This site on the phage head-tail joining protein from Lactobacillaceae posed a problem of mixed chemistry. Its helices displayed leucines and alanines among charged side chains, with the amino terminus close by, so an antibody Fv had to cover nonpolar surface while leaving polar groups with partners or water.

Target sequence: MANDFEKLLQDFSKSLNKLVPNMEQKKKITQAGAKVLEENLRKNTPVSKLNHKKEKHLKEYVMSQDTNVDGQEDGSSTVGFGKKAYIARFLNDGTVKMPATHFVDNTVNESKTEVLLANKAEYDKIMRGGK

Starting Fv: VH: EVQLQQSGPELVKPGASVKMSCKASGYNFEYKRMHWVKQKPGQGLEWIGYIIPKIDSTKYNEKFKGKATLTSDKSSSTAYMELSSLTSEDSAVYYCARGEVLDYWGQGTLVTVSA VL: DIVMTQSPATLSVTPGDRVSLSCRASQSISNYLHWYRQKSHESPRLLIKYASSLESGIPSRFSGSGSGSDFTLSINSVEPEDVGVYYCQNNYQTPLTFGSGTKLEIK

Here is the predicted structure of the unmutated complex.
Amino acid sequence: MANDFEKLLQDFSKSLNKLVPNMEQKKKITQAGAKVLEENLRKNTPVSKLNHKKEKHLKEYVMSQDTNVDGQEDGSSTVGFGKKAYIARFLNDGTVKMPATHFVDNTVNESKTEVLLANKAEYDKIMRGGK
Amino acid sequence: EVQLQQSGPELVKPGASVKMSCKASGYNFEYKRMHWVKQKPGQGLEWIGYIIPKIDSTKYNEKFKGKATLTSDKSSSTAYMELSSLTSEDSAVYYCARGEVLDYWGQGTLVTVSA
Amino acid sequence: DIVMTQSPATLSVTPGDRVSLSCRASQSISNYLHWYRQKSHESPRLLIKYASSLESGIPSRFSGSGSGSDFTLSINSVEPEDVGVYYCQNNYQTPLTFGSGTKLEIK
Repeated sequence: MANDFEKLLQDFSKSLNKLVPNMEQKKKITQAGAKVLEENLRKNTPVSKLNHKKEKHLKEYVMSQDTNVDGQEDGSSTVGFGKKAYIARFLNDGTVKMPATHFVDNTVNESKTEVLLANKAEYDKIMRGGK
Repeated sequence: EVQLQQSGPELVKPGASVKMSCKASGYNFEYKRMHWVKQKPGQGLEWIGYIIPKIDSTKYNEKFKGKATLTSDKSSSTAYMELSSLTSEDSAVYYCARGEVLDYWGQGTLVTVSA
Repeated sequence: DIVMTQSPATLSVTPGDRVSLSCRASQSISNYLHWYRQKSHESPRLLIKYASSLESGIPSRFSGSGSGSDFTLSINSVEPEDVGVYYCQNNYQTPLTFGSGTKLEIK
């Protein structure tokens, strides 16, 4: 289904050429998609069967922020695992002792269309009066 | 708790049309693809097409163009499929299934075309 | 259209056996390969997505491997509830296509 995403991107790009959002509007637009990705990532995060019985599971650390990955306010939004990011990286990429799960990569791939549509819906709401 | 509830079985005559429904709950219906899949008795699975409800974008298997029409009603979170010019070859169970990866399936709608 | 070829057509096993089901695509589909099981009189159920990622709620005895055009579903200790037809599915491009299925049955 990778081919259909490019068509949706082209359609959204044409909309953006007509109206350019300011920084506050960009944050709201990207937040809409970030919430979708946050929810999907939380759902797809592996659950440990091991003995961290009183600690929160990795999926409970999924969060979003209104910045890029470096904390800069550039209108983007970032989804991640907060202080548990290293565990998520090991599970996604694998180690010499365990195979990669690719769960972050897979979630991004399966969420792309949904994220774009959420962003576009918020763009339309803010910039075009819900049309 | 994602659920896809499909309409009940249909007994129809050759040449008629039938329209079946797939009502979704437990997720944001508008943003996920809804697929339709055909399964003749004792046979495998055949993809018909999908709709993206938010934008009414459809994609069809060429084999089903002119046979199947996919629509949706965002206000009721319901996807529809209409099959036209029915023949005995259209007798099957029809499933709806959602997402980029068909992760949730309806229970199926049995269509029987009988003279 | 991408043709998905599954083998064997039928596999008869004893509970506890380790089994492997084969799926081959007529062209490379990267890891855009999903596995489903359909029990008698039920809807298909997603087991493995993206060739090797176990879907939530699926027992860990299921695993998937492969990339490109050759894929394998493995069950490391078959249980009686695993009876059904297993389908692989191309999700690389439309039309989405399914293999003809492998029927798993208990001797």

All structures and outcomes described here were computed predictions, and none was measured in a laboratory. Numbering is sequential along each chain. Antibody residues are marked heavy or light, and the others belong to the target.

## Step 1: Heavy I52T

Heavy I52, in CDR-H2, only grazed target L8, T113 and L117. Following heavy I52T, predicted binding was reduced, and the starting Fv remained the parent sequence. The variant could not be placed reliably, but a smaller, more polar side chain may have suited the two leucines poorly.

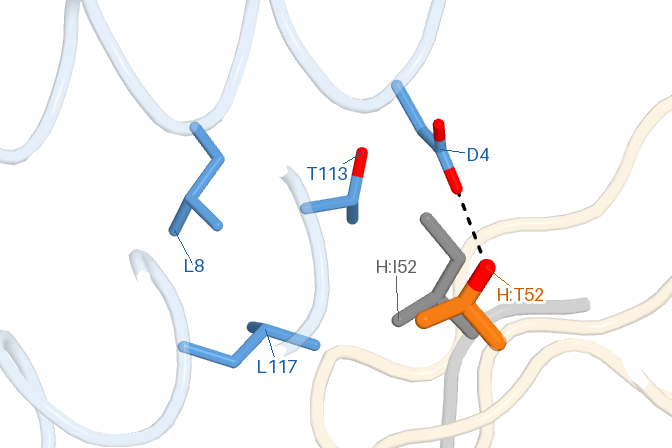
Heavy I52T, with the old side chain in gray, the new one in orange, and target D4, L8, T113 and L117 in blue. Only one of the repeated predictions is pictured each time, with dashes for its possible hydrogen bonds; the description keeps to bonds found in a majority of the models.

## Step 2: Light N91S

Light N91, in CDR-L3, lay against target M1 and shared a backbone hydrogen bond with it. Compared with the parent sequence, the Fv carrying light N91S showed essentially no change in predicted affinity and was not kept. Serine scarcely reached M1, and light Y50 lost its packing against E110. New contact between heavy K54 and L117 may have offset these losses.

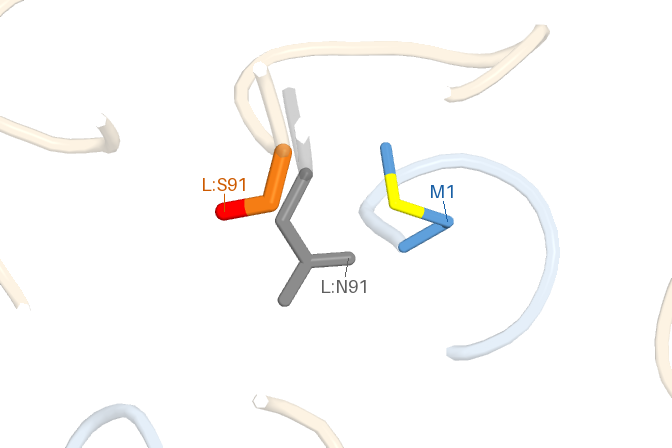
Light N91S beside target M1.

## Step 3: Heavy N28M and E100R, light S30K

Heavy E100, in CDR-H3, rested against target E110, while heavy N28 and light S30 had no consistent partners. In terms of binding, heavy N28M, heavy E100R and light S30K together were predicted to make the Fv inferior to the parent sequence, which was retained. No dependable pose emerged. Arginine might seem a natural partner for E110, but its bulk, or either accompanying substitution, could have outweighed the attraction.

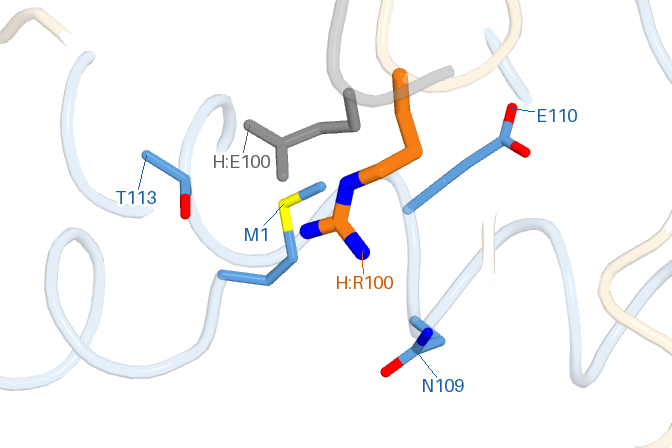
Heavy E100R with target M1, N109, E110 and T113.

## Step 4: Heavy E100D

Heavy E100D shortened the side chain lying against target E110 by one methylene while preserving its charge. The computed binding outlook was positive, and the variant became the parent sequence. Aspartate still met E110 and added hydrogen bonds to the backbone and side chain of T113, while heavy K54 settled against L117. The shorter reach probably placed the carboxylate where T113 could donate to it.

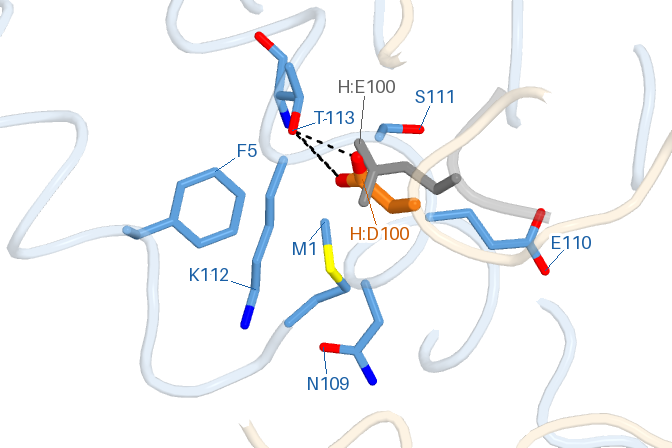
Heavy E100D among target residues including M1, N109, E110 and T113.

## Step 5: Heavy R33Y

Heavy R33, in CDR-H1, touched target M1, formed a salt bridge with D4 and hydrogen-bonded to T113. Following heavy R33Y, modelled binding was enhanced, and the substitution was carried forward. Tyrosine packed against both M1 and T113 and kept the hydrogen bond. Heavy K59 took over the salt bridge and heavy Y50 closed against D4, although some packing on L8, E110 and L117 was lost. The ring apparently fitted this surface better, and D4 had another partner available.

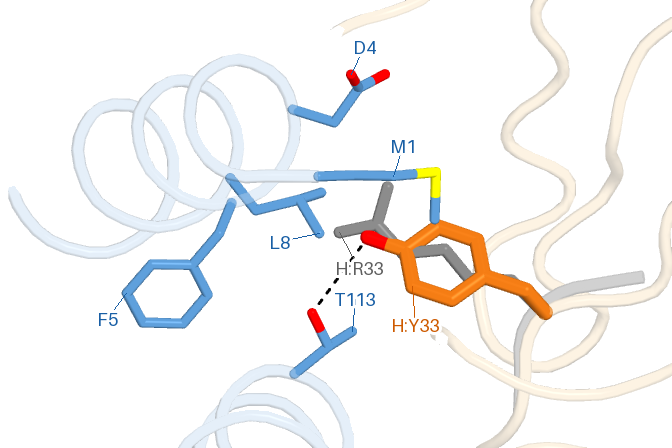
Heavy R33Y with target M1, D4, F5, L8 and T113.

## Step 6: Heavy Y33L

Heavy Y33L replaced the ring that covered target M1 and T113, along with its hydrogen bond to T113. Relative to the parent sequence, the variant showed a loss of predicted affinity, so tyrosine stayed. Leucine reached both residues but could not make that bond, and heavy Y50 and heavy K59 let go of D4. Despite added packing elsewhere on L8 and L117, hydrophobicity alone seemed insufficient here.

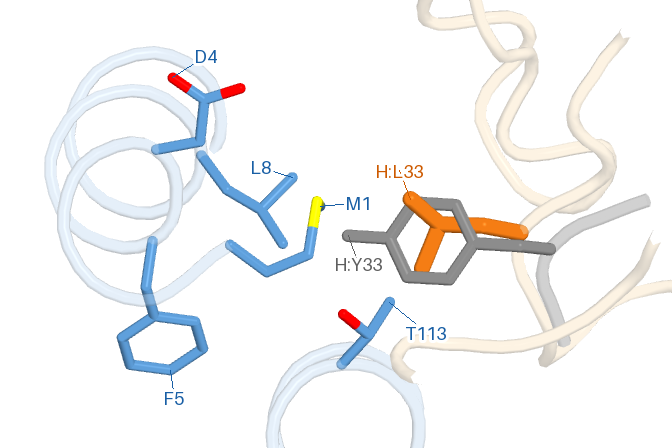
Heavy Y33L with target M1, D4, F5, L8 and T113.

## Step 7: Heavy K54Y

Heavy K54, in CDR-H2, only brushed target A121. For binding the target, heavy K54Y was predicted to make the Fv superior to the parent sequence, and it was adopted. Tyrosine lay across K120 and A121 and hydrogen-bonded to D124. Among other shifts, heavy N28 bonded to E114 and heavy Y31 reached A121, while heavy I55 left L117. A ring tipped with a hydroxyl plausibly suited this stretch of helix, where nonpolar surface ended in a carboxylate.

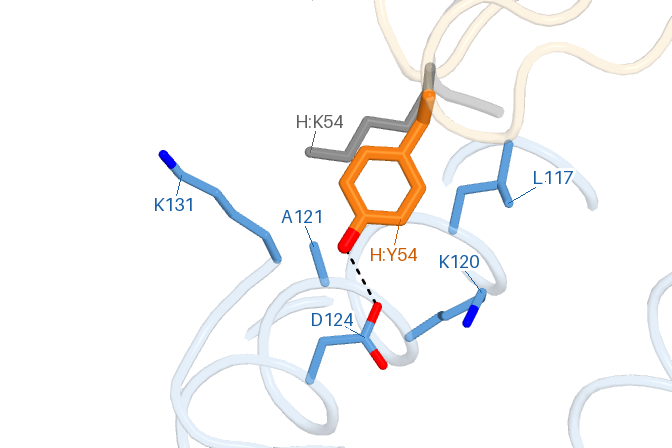
Heavy K54Y with target L117, K120, A121, D124 and K131.

## Step 8: Heavy Y31D

Heavy Y31D put an acid in place of the CDR-H1 ring spanning target E114, L117, A118 and A121. The predicted binding outlook was strongly negative, and the substitution was discarded. Without a trustworthy pose the reason was uncertain, but aspartate would have covered little of this nonpolar patch and brought a like charge toward E114.

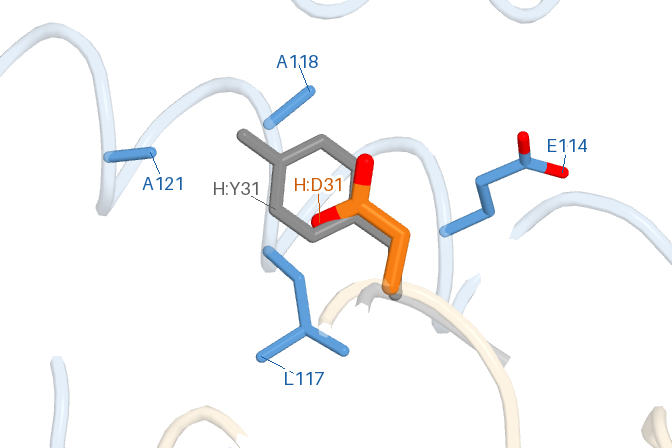
Heavy Y31D with target E114, L117, A118 and A121.

## Step 9: Heavy Y31I and Y54L, light Y32A

Heavy Y31 covered the patch around target L117, heavy Y54 engaged K120, A121 and D124, and light Y32 hydrogen-bonded to N109. Following heavy Y31I, heavy Y54L and light Y32A, computed binding was reduced, and the parent sequence stood. Isoleucine retained only L117 and A118, leucine met L117 and A121 without bonding to D124, and alanine found no lasting partner. Smaller surfaces and missing hydroxyls probably contributed, though no single substitution could be blamed.

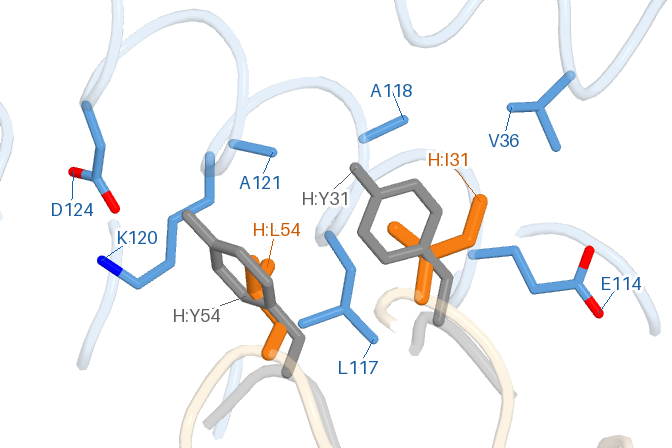
Heavy Y31I and Y54L with target residues including E114, L117, A118, K120, A121 and D124.

## Step 10: Heavy V101M, light Y50H and Q93P

Light Y50, in CDR-L2, lay over target N106, N109 and E110 and bonded to the E110 backbone. Heavy V101 just reached E110, and light Q93 just reached M1. Against the parent sequence, the Fv carrying heavy V101M, light Y50H and light Q93P lost predicted affinity and was set aside. Methionine packed against E110, but histidine only skimmed the tyrosine's former partners and proline made no stable contact. The looser CDR-L2 contact was one possible cause, and proline's constraint on CDR-L3 another.

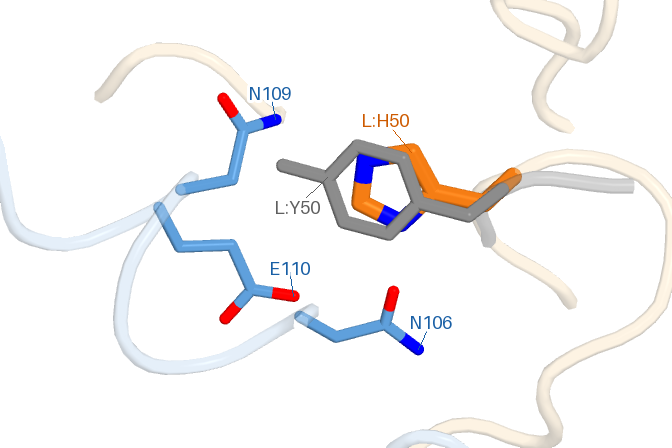
Light Y50H with target N106, N109 and E110.

## Step 11: Heavy Y50W and Y54W, light K49E

Heavy Y50 contacted target M1 and bonded to D4, heavy Y54 held K120, A121 and D124, and the framework residue light K49 formed a salt bridge with E110. In modelled binding, heavy Y50W, heavy Y54W and light K49E made the Fv far inferior to the parent sequence, and none was kept. The complex had no reliable arrangement. Charge reversal opposite E110 could have been repulsive, and the larger rings, lacking hydroxyls, might also have fitted badly.

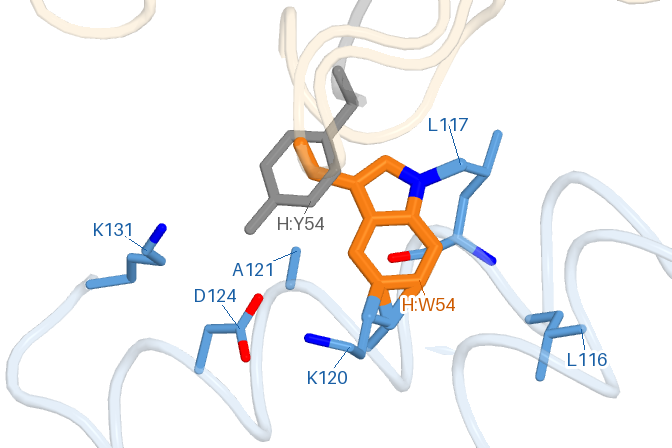
Heavy Y54W with target residues including L117, K120, A121 and D124.

## Step 12: Heavy K32M, light Y92L and Q93S

Heavy K32 formed a salt bridge with target E114, light Y92 shared a backbone hydrogen bond with M1, and light Q93 grazed M1. For heavy K32M, light Y92L and light Q93S, the predicted binding outlook was positive, and all three entered the parent sequence. Methionine stayed against E114 without the charge pair. The leucine backbone bonded to those of M1, A2 and N3, serine touched N3, and light N91 added a bond to the M1 backbone. Closer pairing of CDR-L3 with the amino terminus was a plausible explanation, although the substitutions were not tested separately.

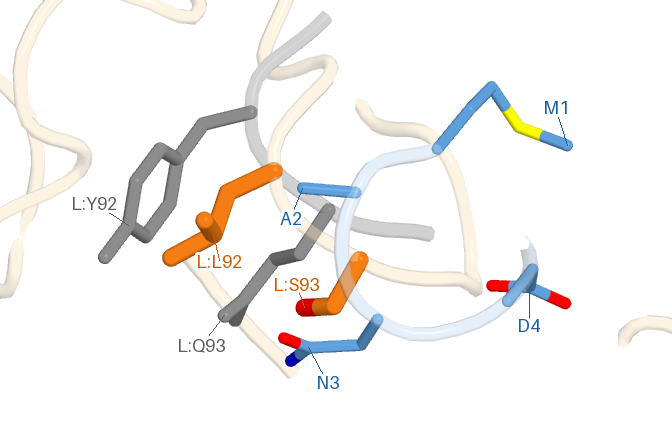
Light Y92L and Q93S with target M1, A2, N3 and D4.

## Step 13: Heavy M32D and K59R, light Y32F

Heavy M32 rested on target E114, heavy K59 paired with D4, and light Y32 now touched A2. Following heavy M32D, heavy K59R and light Y32F, predicted binding was greatly reduced, and the parent sequence was unchanged. Phenylalanine preserved the A2 contact, but aspartate disengaged and arginine sat against the positively charged K7 instead of D4. Heavy D100 also lost E110 and T113. Unfavorable electrostatics at the two heavy-chain positions may have driven the decline.

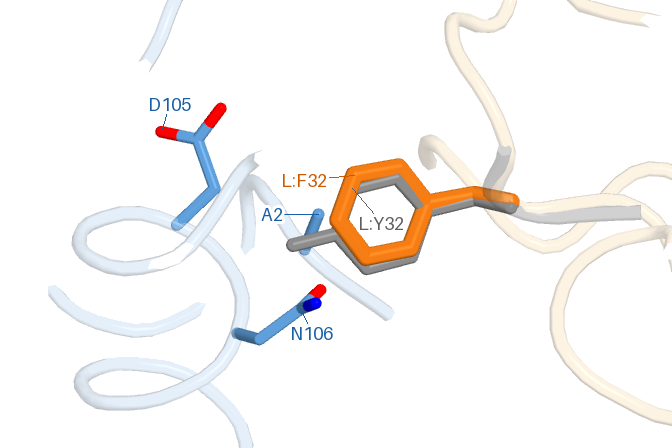
Light Y32F with target A2, D105 and N106, the old binder laid onto the new pose.

## Step 14: Heavy Y33D

Heavy Y33 was packed against target M1 and T113. In comparison to the parent sequence, the Fv carrying heavy Y33D showed a large loss of predicted affinity and was dropped. No credible pose was found. Aspartate presumably removed packing that leucine had partly preserved, while introducing negative charge near D4.

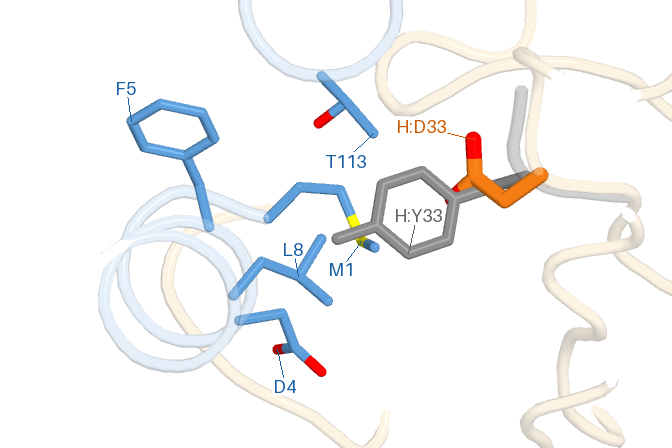
Heavy Y33D with target M1, D4, F5, L8 and T113, the variant laid onto the earlier design's pose.

## Step 15: Light L92I

Light L92 bonded through its backbone to target M1, A2 and N3. In terms of expected binding, light L92I left the Fv on par with the parent sequence, and leucine was retained. Isoleucine kept the bonds to M1 and A2 but not N3, and some neighboring light-chain contacts lapsed. An interaction made through the main chain probably tolerated the altered branching.

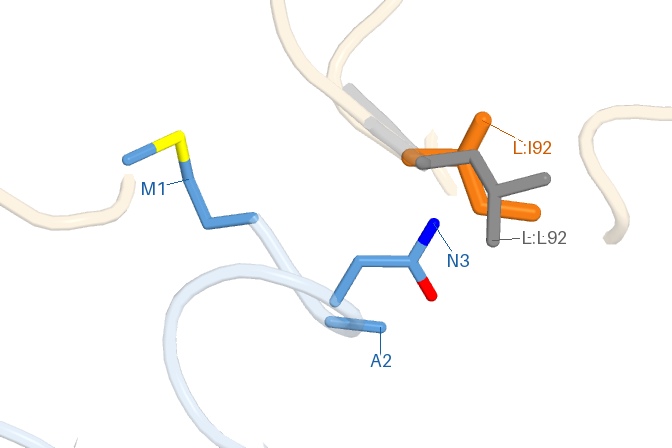
Light L92I with target M1, A2 and N3.

## Step 16: Heavy I52V

Heavy I52V trimmed one carbon from a side chain now resting on target L8. The computed binding outlook was negative, so isoleucine remained. Valine only brushed L8 and L117, and although heavy I55 moved onto L8, heavy Y50 lost its hold on D4. Since threonine had also fared worse, reach seemed to matter here, beyond any effect of polarity.

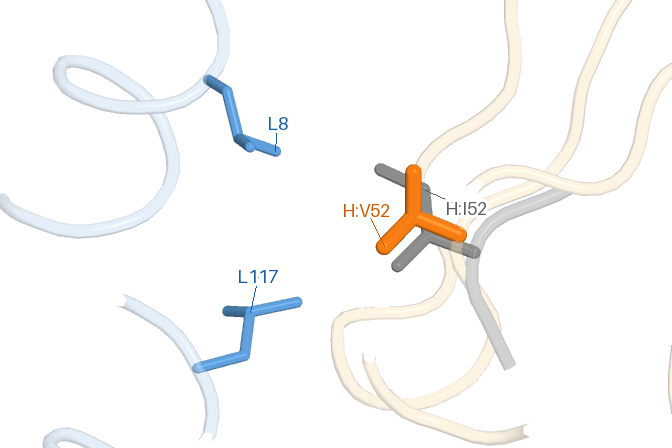
Heavy I52V with target L8 and L117.

## The resulting design and its interface

The best design came from step 12 and was predicted to bind far better than the starting Fv. It carried heavy K32M, R33Y, K54Y and E100D, with light Y92L and Q93S.

Final Fv: VH: EVQLQQSGPELVKPGASVKMSCKASGYNFEYMYMHWVKQKPGQGLEWIGYIIPYIDSTKYNEKFKGKATLTSDKSSSTAYMELSSLTSEDSAVYYCARGDVLDYWGQGTLVTVSA VL: DIVMTQSPATLSVTPGDRVSLSCRASQSISNYLHWYRQKSHESPRLLIKYASSLESGIPSRFSGSGSGSDFTLSINSVEPEDVGVYYCQNNLSTPLTFGSGTKLEIK

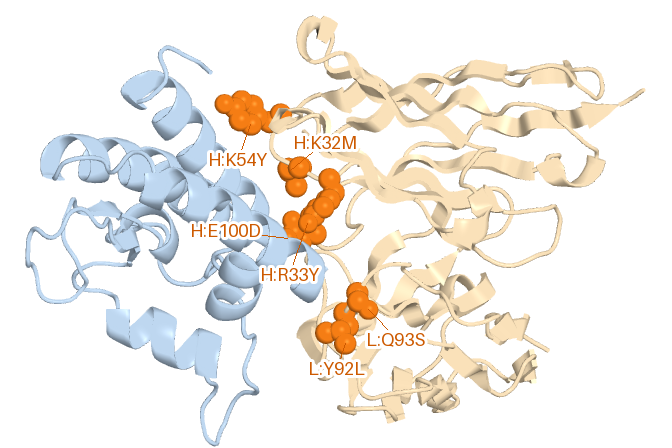
The whole final complex, with the target in pale blue, the binder in pale orange and the side chains that differ from the start as orange spheres.

The predictions favored tyrosine where nonpolar surface adjoined polar groups: heavy Y33 over target M1 and T113, heavy Y54 between K120 and D124, and heavy Y31 across L117 and A118. They also preferred a short acid at heavy 100, near T113, and the full length of isoleucine at heavy 52, against L8. CDR-L3 held the amino terminus largely through backbone bonds, with either leucine or isoleucine serving at light 92.

Grouped substitutions gave less certain support for keeping heavy K59 opposite D4, light K49 opposite E110, and tyrosines at heavy 50 and light 50. The salt bridge from heavy 32 appeared dispensable, since the best design had methionine there. Above all, the predictions argued against replacing the interface rings with small side chains and against introducing new negative charge near D4, E110 or E114, a feature of every variant that fell far behind.